A minibinder for a RidA family protein: what each substitution does at the interface

The target is a RidA family protein from Actinomycetes, and the sequence used here may be one domain of it. The binder is a 67-residue minibinder. Everything below, structures and outcomes alike, comes from a structural model: these are likely effects, not measured ones.

Target sequence: MLTVFLRHDQSKNLHEIQDTLGEREWWTRFPPGRSEIVSWVVAMGIGQIVTLRVPASELNLVNVELERSAWGVFETDFYPTYDFVPVRERLTREWLESRDEPARDPVRAPEAARTIRAASVPEAPRPGMFSNGKRVGDRFVLSGMHAGTGQGSTYEQARRTLAKIQALVEAAGGAMDDVLALRVYLTDIADKAEVGRARAEFFTGDFPCSTLVEVSRLVEPGLTVEIEAEGVIGSSAR

Starting design: HETEAEILRRHRFRAYLGGVTIEFRDGVFRVNDEEYPVRSNAHLIELILAAFARLAAEGVIPGFYDV

The two are predicted to dock like this:
Amino acid sequence: MLTVFLRHDQSKNLHEIQDTLGEREWWTRFPPGRSEIVSWVVAMGIGQIVTLRVPASELNLVNVELERSAWGVFETDFYPTYDFVPVRERLTREWLESRDEPARDPVRAPEAARTIRAASVPEAPRPGMFSNGKRVGDRFVLSGMHAGTGQGSTYEQARRTLAKIQALVEAAGGAMDDVLALRVYLTDIADKAEVGRARAEFFTGDFPCSTLVEVSRLVEPGLTVEIEAEGVIGSSAR
Amino acid sequence: HETEAEILRRHRFRAYLGGVTIEFRDGVFRVNDEEYPVRSNAHLIELILAAFARLAAEGVIPGFYDV
Repeated sequence: MLTVFLRHDQSKNLHEIQDTLGEREWWTRFPPGRSEIVSWVVAMGIGQIVTLRVPASELNLVNVELERSAWGVFETDFYPTYDFVPVRERLTREWLESRDEPARDPVRAPEAARTIRAASVPEAPRPGMFSNGKRVGDRFVLSGMHAGTGQGSTYEQARRTLAKIQALVEAAGGAMDDVLALRVYLTDIADKAEVGRARAEFFTGDFPCSTLVEVSRLVEPGLTVEIEAEGVIGSSAR
Repeated sequence: HETEAEILRRHRFRAYLGGVTIEFRDGVFRVNDEEYPVRSNAHLIELILAAFARLAAEGVIPGFYDV
């Protein structure tokens, strides 16, 4: 992310500044390109603070647009920035876990749900159809995963499916042993031993809760297994 | 109503790009200790574009802003 500080002399005529910005189409040109506004605040007595999510290839466009549409209006400083909230959450958890005495749970506001994304797991074909996973606090819930193609034995399909689940759990900040429950959907119940063999490759002896059932069909021809997973990040470290 | 020459004398910006500072101050554009006197707003925009193209080609700035 990029954070931009915008300052002007507060004693100057604000309507002249606004007229200049309007003439140069500032209100429609900034931020340029594919840049997205993360936050835009006025720190009274300091100036404006804008945080943008900017593609690396478009950093020049932000600087150019400031000098094009806001020329002579602002004194500006640019800083590379990153979202510290997830980092702070991790550091807080690590510090609480490193203490010699049991931590007391503070009163907390409800945490917002976050979408889990992993580079090795394709997103939904259309935005807003579904998420591959959701995280609220340390709790995660994953969509049912499958092998993507109907090729291979149920064992091979189950292995590819569990690899996707592992990738999503790791992207959420957890480990595979943090999975508390699996729901396994088979097209043929006789294949349960093949799923059991694949499952043993991903869990280290304290296996999750499991439901395993037969269903008439899965979403694509030739798919024989689908697995949904949920759990709590850090539950295996106890 | 300020002239372009008046703005060039007072206008400034600074960008921190990991180990590199890009700055405009007192009518001078600077990057990697290289100074370029600026004649106009259009000239400054050309200098900014050239600086970012060079820094990207050298691998100085890629990925740092792709959080």

The starting design sits across a target helix (L59 to A70), the loop after it (W71 to F74) and the strand that follows (E75 to P80). The binder's first helix and its end place I7, L8, R10 and H11 around the target's W71 and G72. H11 is the busiest polar residue: its side chain hydrogen-bonds to the target's E67 and to the backbone of F74. The binder's first strand pairs with the target strand through backbone hydrogen bonds from R14 and Y16, while R12 forms a salt bridge with the target's D77. The second helix lays N41, L44, I45, I48, L49 and F52 along the target helix. Near the binder's end, F64 and Y65 touch the target's P80, and D66 hydrogen-bonds to the backbone of the target's A56.

The first variant combines H to N at position 11, R to H at position 12, F to Y at position 13 and I to K at position 48. Predicted binding is weaker, so the starting design remains the best design so far. The original residues touch the target's E67, W71, E75 and D77, among others, but the variant has no reliably modelled placement, so its new contacts can't be read. One plausible factor is the charged lysine replacing a greasy isoleucine beside the target's V64, though four changes at once leave the cause open.

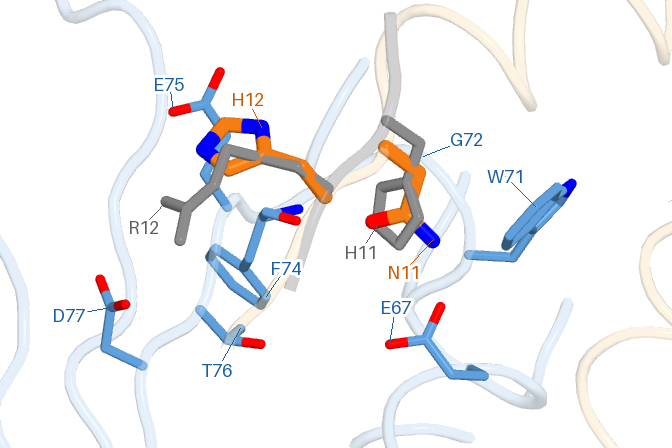
H to N at position 11 and R to H at position 12, with the old side chain gray, the new one orange and target residues including E67, W71 and D77 blue; the variant is laid onto the earlier design's pose. Only one of the repeated predictions is pictured each time, with dashes for its possible hydrogen bonds; the text follows the consensus of the predictions, so the two can differ.

Next come H to V at position 11 and N to V at position 41. The pair is strongly disfavored by the calculation and is not kept. H11 and N41 both pack against the target's W71 and both hydrogen-bond to E67, H11 to its side chain and N41 to its backbone. Valine's side chain can't hydrogen-bond, which probably hurts, but the model gives no trustworthy pose to confirm it, and the two changes aren't separated.

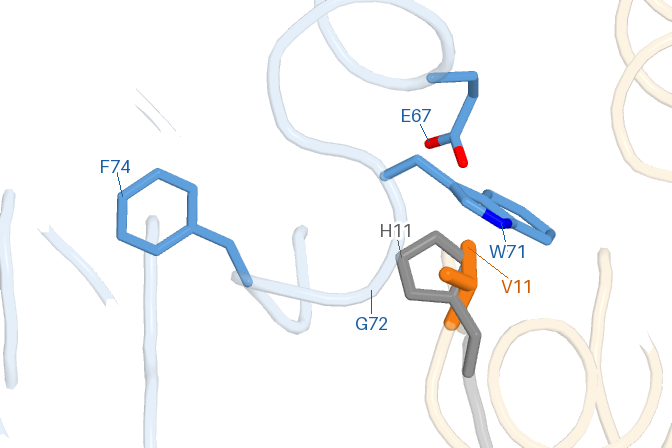
H to V at position 11, laid onto the earlier design's pose, with the target's E67, W71, G72 and F74.

Another variant carries A to F at position 15, F to W at position 52, A to E at position 56 and V to A at position 67. The set is predicted to boost binding by a large margin, and all four substitutions carry forward in the best design so far. A15 touches only the target's F78; F15 also reaches L2, L59 and N63. W52 keeps F52's packing on L59, N60 and N63 and adds a hydrogen bond to N63. Positions 56 and 67 have no steady target contact before or after. The larger aromatic surface at 15 and 52 is a reasonable explanation, but the four aren't tested apart.

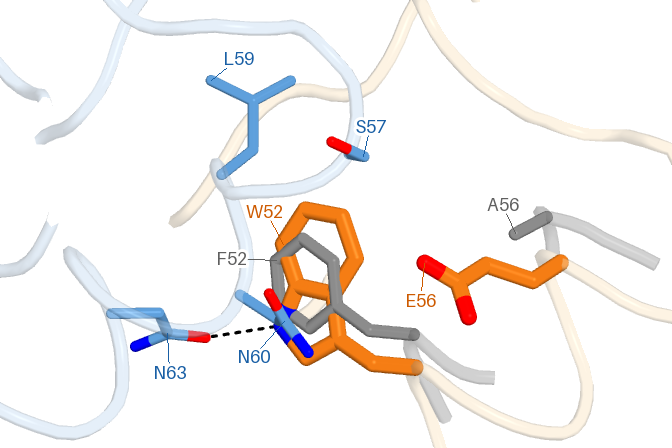
F to W at position 52 and A to E at position 56, with the target's S57, L59, N60 and N63.

H to L at position 11 is now tried alone. Predicted affinity falls sharply, and the best design so far is unchanged. Here H11 hydrogen-bonds to the target's E67 and to the backbones of G72 and F74, while packing on W71 and G72. Leucine is greasy enough to suit W71 but can't make those hydrogen bonds, the likeliest reason for the drop. No dependable pose emerges for the variant.

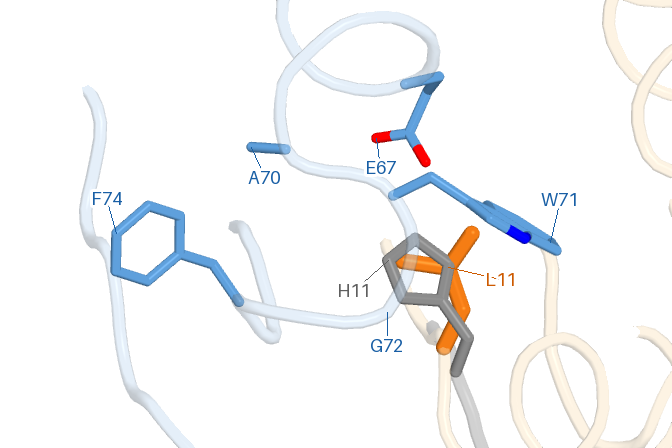
H to L at position 11, laid onto the earlier design's pose, with target residues including E67, W71, G72 and F74.

P to K at position 62, in the third helix, is also a single substitution. Predicted binding is stronger, and K62 joins the best design so far. P62 only grazes the target's L59, and K62 has no steady contact at all. Its neighbors do shift: I61 now packs on the target's A56 and Y65 on its M1. Those small gains may contribute, but they are indirect evidence.

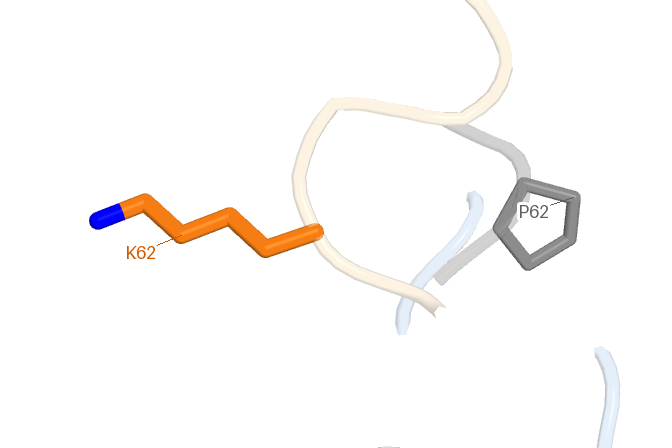
P to K at position 62, with the old binder laid onto the new pose and no target residue close enough to be drawn.

T to I at position 21 sits on the second strand. Predicted affinity is essentially unchanged, and the substitution isn't carried forward. Neither threonine nor isoleucine has a steady target contact, which fits the flat result.

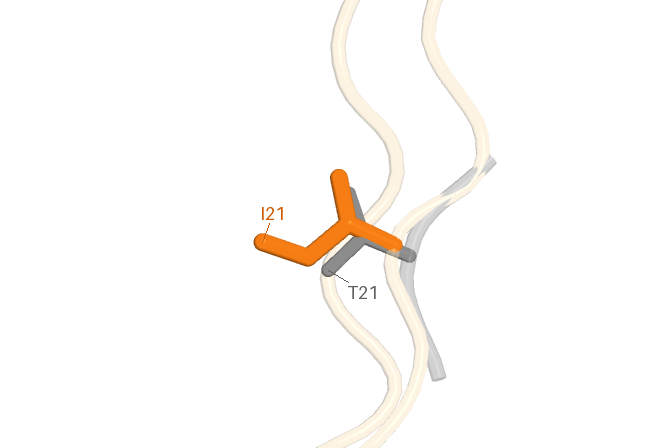
T to I at position 21, with no target residue close enough to be drawn.

The following variant joins F to Q at position 15, I to S at position 48, W to F at position 52 and G to E at position 63. It is predicted to diminish binding severely, so none of the four is kept. Q15 holds on to the target's F78 and gains a hydrogen bond to N63, but loses L2 and L59. S48 hydrogen-bonds to N63 and E67 in place of isoleucine's packing on N63, V64 and E67. F52 keeps tryptophan's packing but not its hydrogen bond to N63, and position 63 touches nothing either way. The new polar contacts seem not to repay the lost greasy surface, though no single change can be blamed.

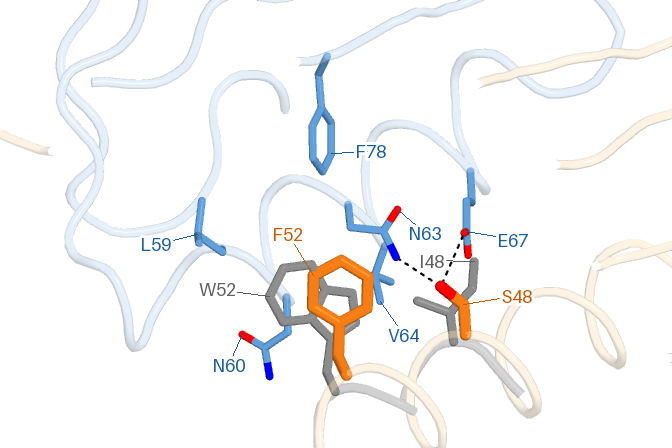
W to F at position 52 and I to S at position 48, with target residues including L59, N60, N63 and E67.

R to E at position 9 is paired with L to F at position 17. The pair is disfavored by the calculation, and the best design so far stands. Position 9 has no steady target contact before or after, whereas F17 gains packing on the target's L59 that L17 lacks. The contacts therefore don't explain the loss.

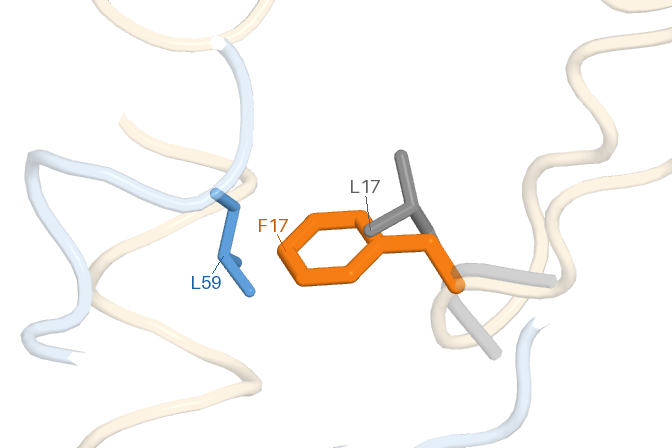
L to F at position 17, with the target's L59.

F to L at position 15 comes together with F to I at position 24. Predicted binding is much weaker, and neither is kept. F15 packs on the target's L2, L59, N63 and F78, and F24 packs on W71. Both replacements are greasy but lack an aromatic ring, which may matter in these places. The modelled pose is too uncertain to show what they touch, or which one does the harm.

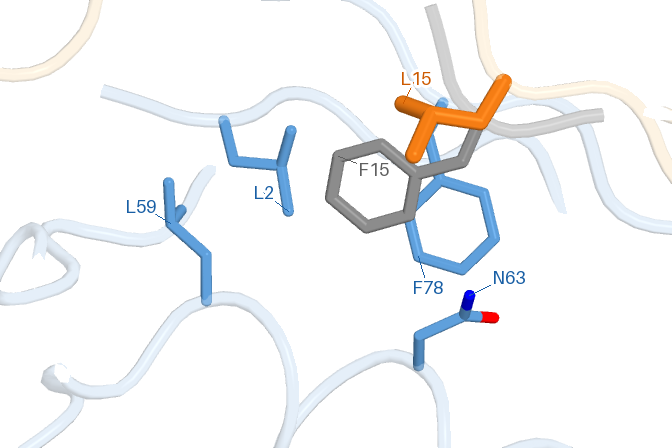
F to L at position 15, with the target's L2, L59, N63 and F78.

L to F at position 8 and F to Y at position 15 form another pair. Predicted affinity drops a long way, and both are left out. L8 packs on the target's W71, and F15 sits among L2, L59, N63 and F78. Tyrosine keeps the ring but adds a polar hydroxyl in a mostly greasy spot, a possible problem; the added bulk at position 8 is another. Without a reliable pose, the two can't be told apart.

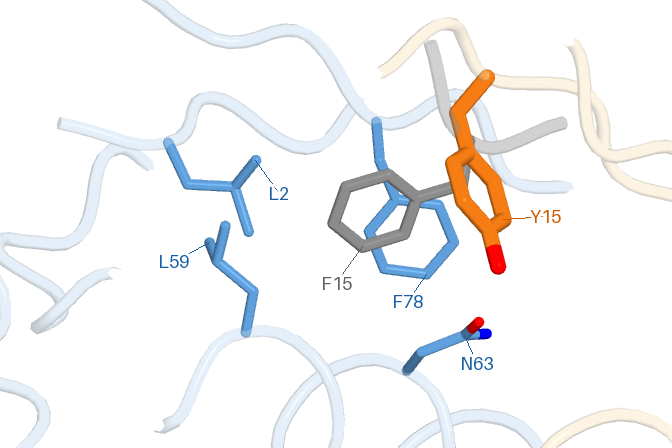
F to Y at position 15, laid onto the earlier design's pose, with the target's L2, L59, N63 and F78.

R to S at position 12 is combined with F to M at position 64. Predicted binding is about the same, and the best design so far doesn't change. S12 gives up arginine's salt bridge with the target's D77 and makes only slight contact with F74, E75 and T76. M64 loses F64's packing on P80. Elsewhere H11 lets go of G72 and F24 of W71, while L44 gains E67. With so much lost, the even result isn't explained by the contacts.

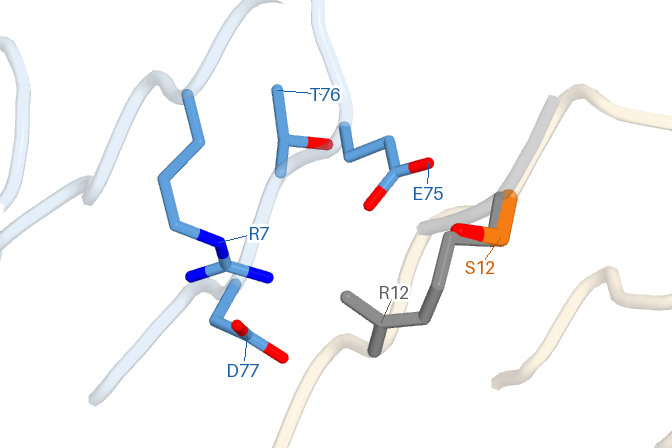
R to S at position 12, with the target's R7, E75, T76 and D77.

I to L at position 22 is joined by G to E at position 63. Predicted binding is stronger, and both enter the best design so far. L22 grazes the target's N63 just as I22 does, E63 has no steady contact, and F64 even loses its packing on P80. Nothing at the interface accounts for the gain, and the pair isn't split.

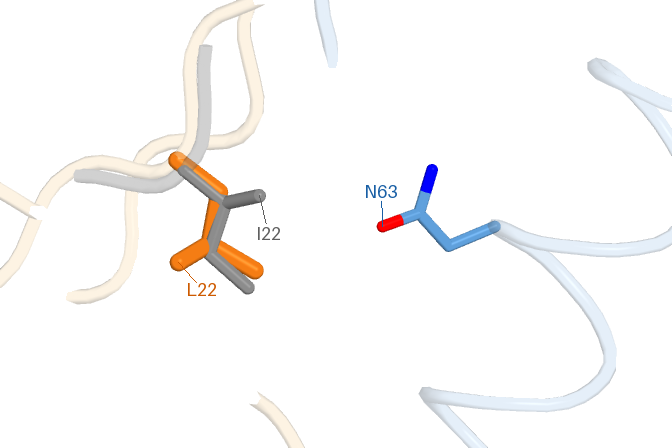
I to L at position 22, with the target's N63.

Four substitutions arrive together: H to M at position 11, R to H at position 12, F to M at position 15 and L to S at position 22. Predicted affinity falls heavily, and none is kept. The old residues cover the target's E67, W71, G72, E75, D77, L2, L59 and F78; the variant's own contacts can't be trusted. Methionine can't replace histidine's hydrogen bonds to E67 and the backbone of G72, a likely part of the trouble.

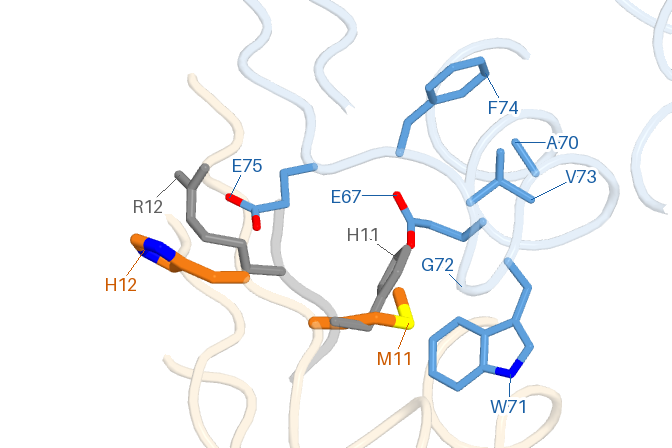
H to M at position 11 and R to H at position 12, laid onto the earlier design's pose, with target residues including E67, W71, G72 and E75.

D to N at position 66 is a single, small substitution near the binder's end. The calculation disfavors it strongly, and D66 stays. By this stage D66 only brushes the target's A56, and N66 has no steady contact. Asparagine is close in size but lacks the negative charge, so charge may matter here, yet the contact lost is too slight to explain so large a drop.

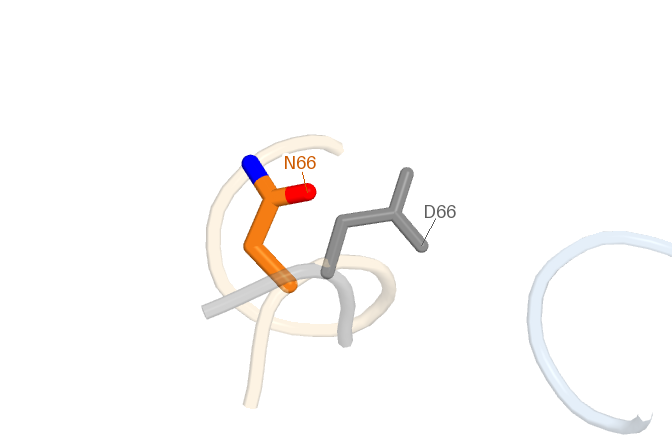
D to N at position 66, with the old binder laid onto the new pose and no target residue close enough to be drawn.

R to Y at position 12 makes little difference to predicted binding, and arginine is retained. Y12 trades salt bridges with the target's E75 and D77 for packing on both and a hydrogen bond to D77, and the backbone hydrogen bond with T76 survives. That looks like a fair exchange.

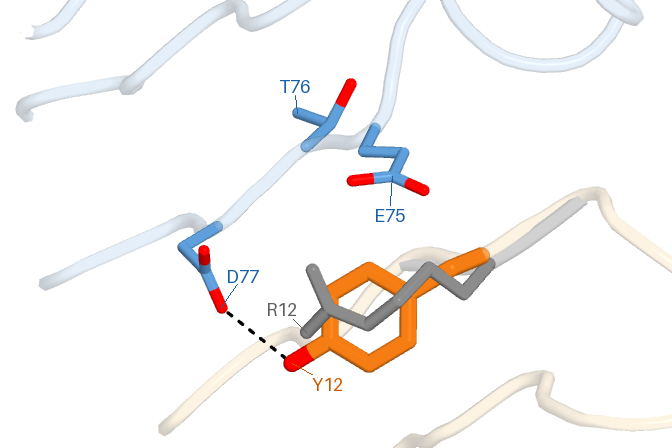
R to Y at position 12, with the target's E75, T76 and D77.

H to L at position 11 returns, this time with Y to M at position 16. Predicted binding is far weaker, and the best design so far is untouched. H11 again loses its hydrogen-bonding side chain, which is harmful in the model even alone. Y16 packs on the target's Y79 and pairs with F78 through its backbone, but the effect of methionine there can't be isolated, and the pose is unreliable.

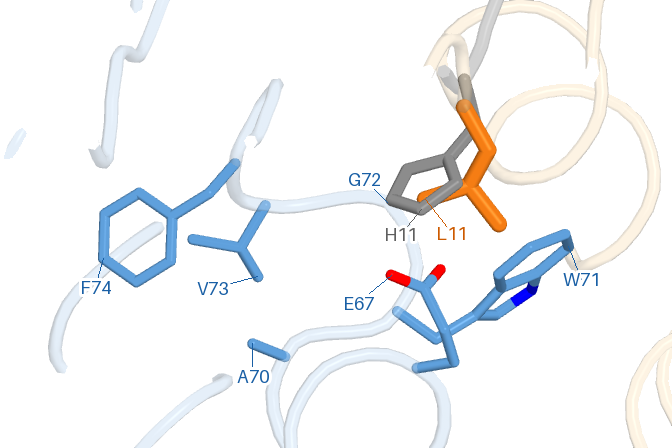
H to L at position 11, laid onto the earlier design's pose, with target residues including E67, W71, G72 and F74.

W to R at position 52 is tested alone. It is predicted to diminish binding drastically, and W52 stays. Tryptophan packs on the target's L59 and N60 and hydrogen-bonds to N63. Arginine brings a positive charge and no aromatic ring to a partly greasy site, the probable reason, though no confident placement is available to check.

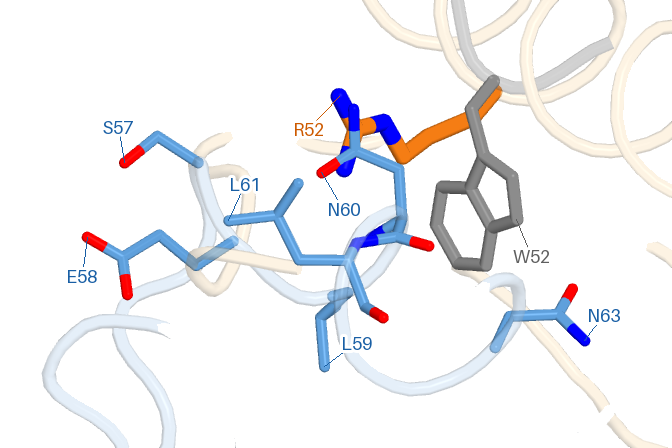
W to R at position 52, laid onto the earlier design's pose, with target residues including L59, N60 and N63.

The overall best is therefore the design carrying F15, L22, W52, E56, K62, E63 and A67, with predicted binding far stronger than the starting design's.

Final design: HETEAEILRRHRFRFYLGGVTLEFRDGVFRVNDEEYPVRSNAHLIELILAAWARLEAEGVIKEFYDA

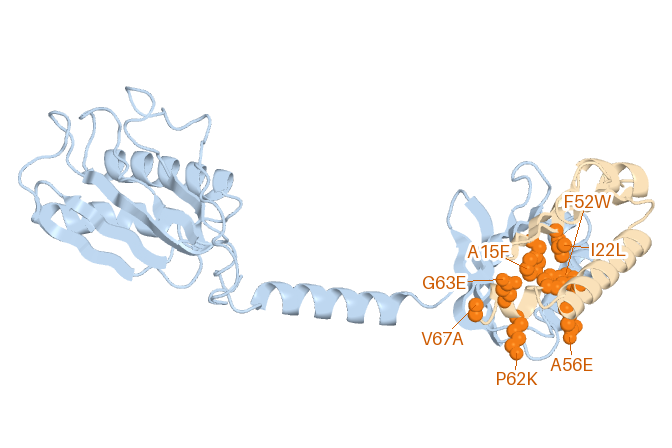
The whole final complex, with the target pale blue, the binder pale orange and the side chains that differ from the start shown as orange spheres.

What does this target want from a binder? The predictions favor a histidine at position 11, able to hydrogen-bond to the target's E67 and the backbone of G72 while packing on W71. Leucine fails there even alone, and asparagine, valine and methionine appear only in losing combinations. At position 52 they favor a large aromatic: tryptophan is in the best design, arginine alone is badly disfavored, and phenylalanine's small shortfall in contacts is tested only alongside other changes.

Position 15 faces the target's L2, L59, N63 and F78, and phenylalanine looks best. Glutamine, leucine, tyrosine and methionine all sit in losing variants, but never alone, so that preference is likely rather than settled. The same caution covers keeping a greasy isoleucine at 48 against V64, asparagine at 41 and phenylalanine at 24 near W71.

Position 12, facing E75 and D77, is more forgiving: tyrosine holds level, as does serine when paired with a change at 64. At the far end, keep the aspartate at 66 and the lysine at 62, even though direct contacts explain neither well. Above all, avoid removing the hydrogen-bonding side chain beside E67 or placing a charge where W52 packs; and don't count a new contact as a gain by itself, since F17 adds one in a variant that is predicted to bind less well.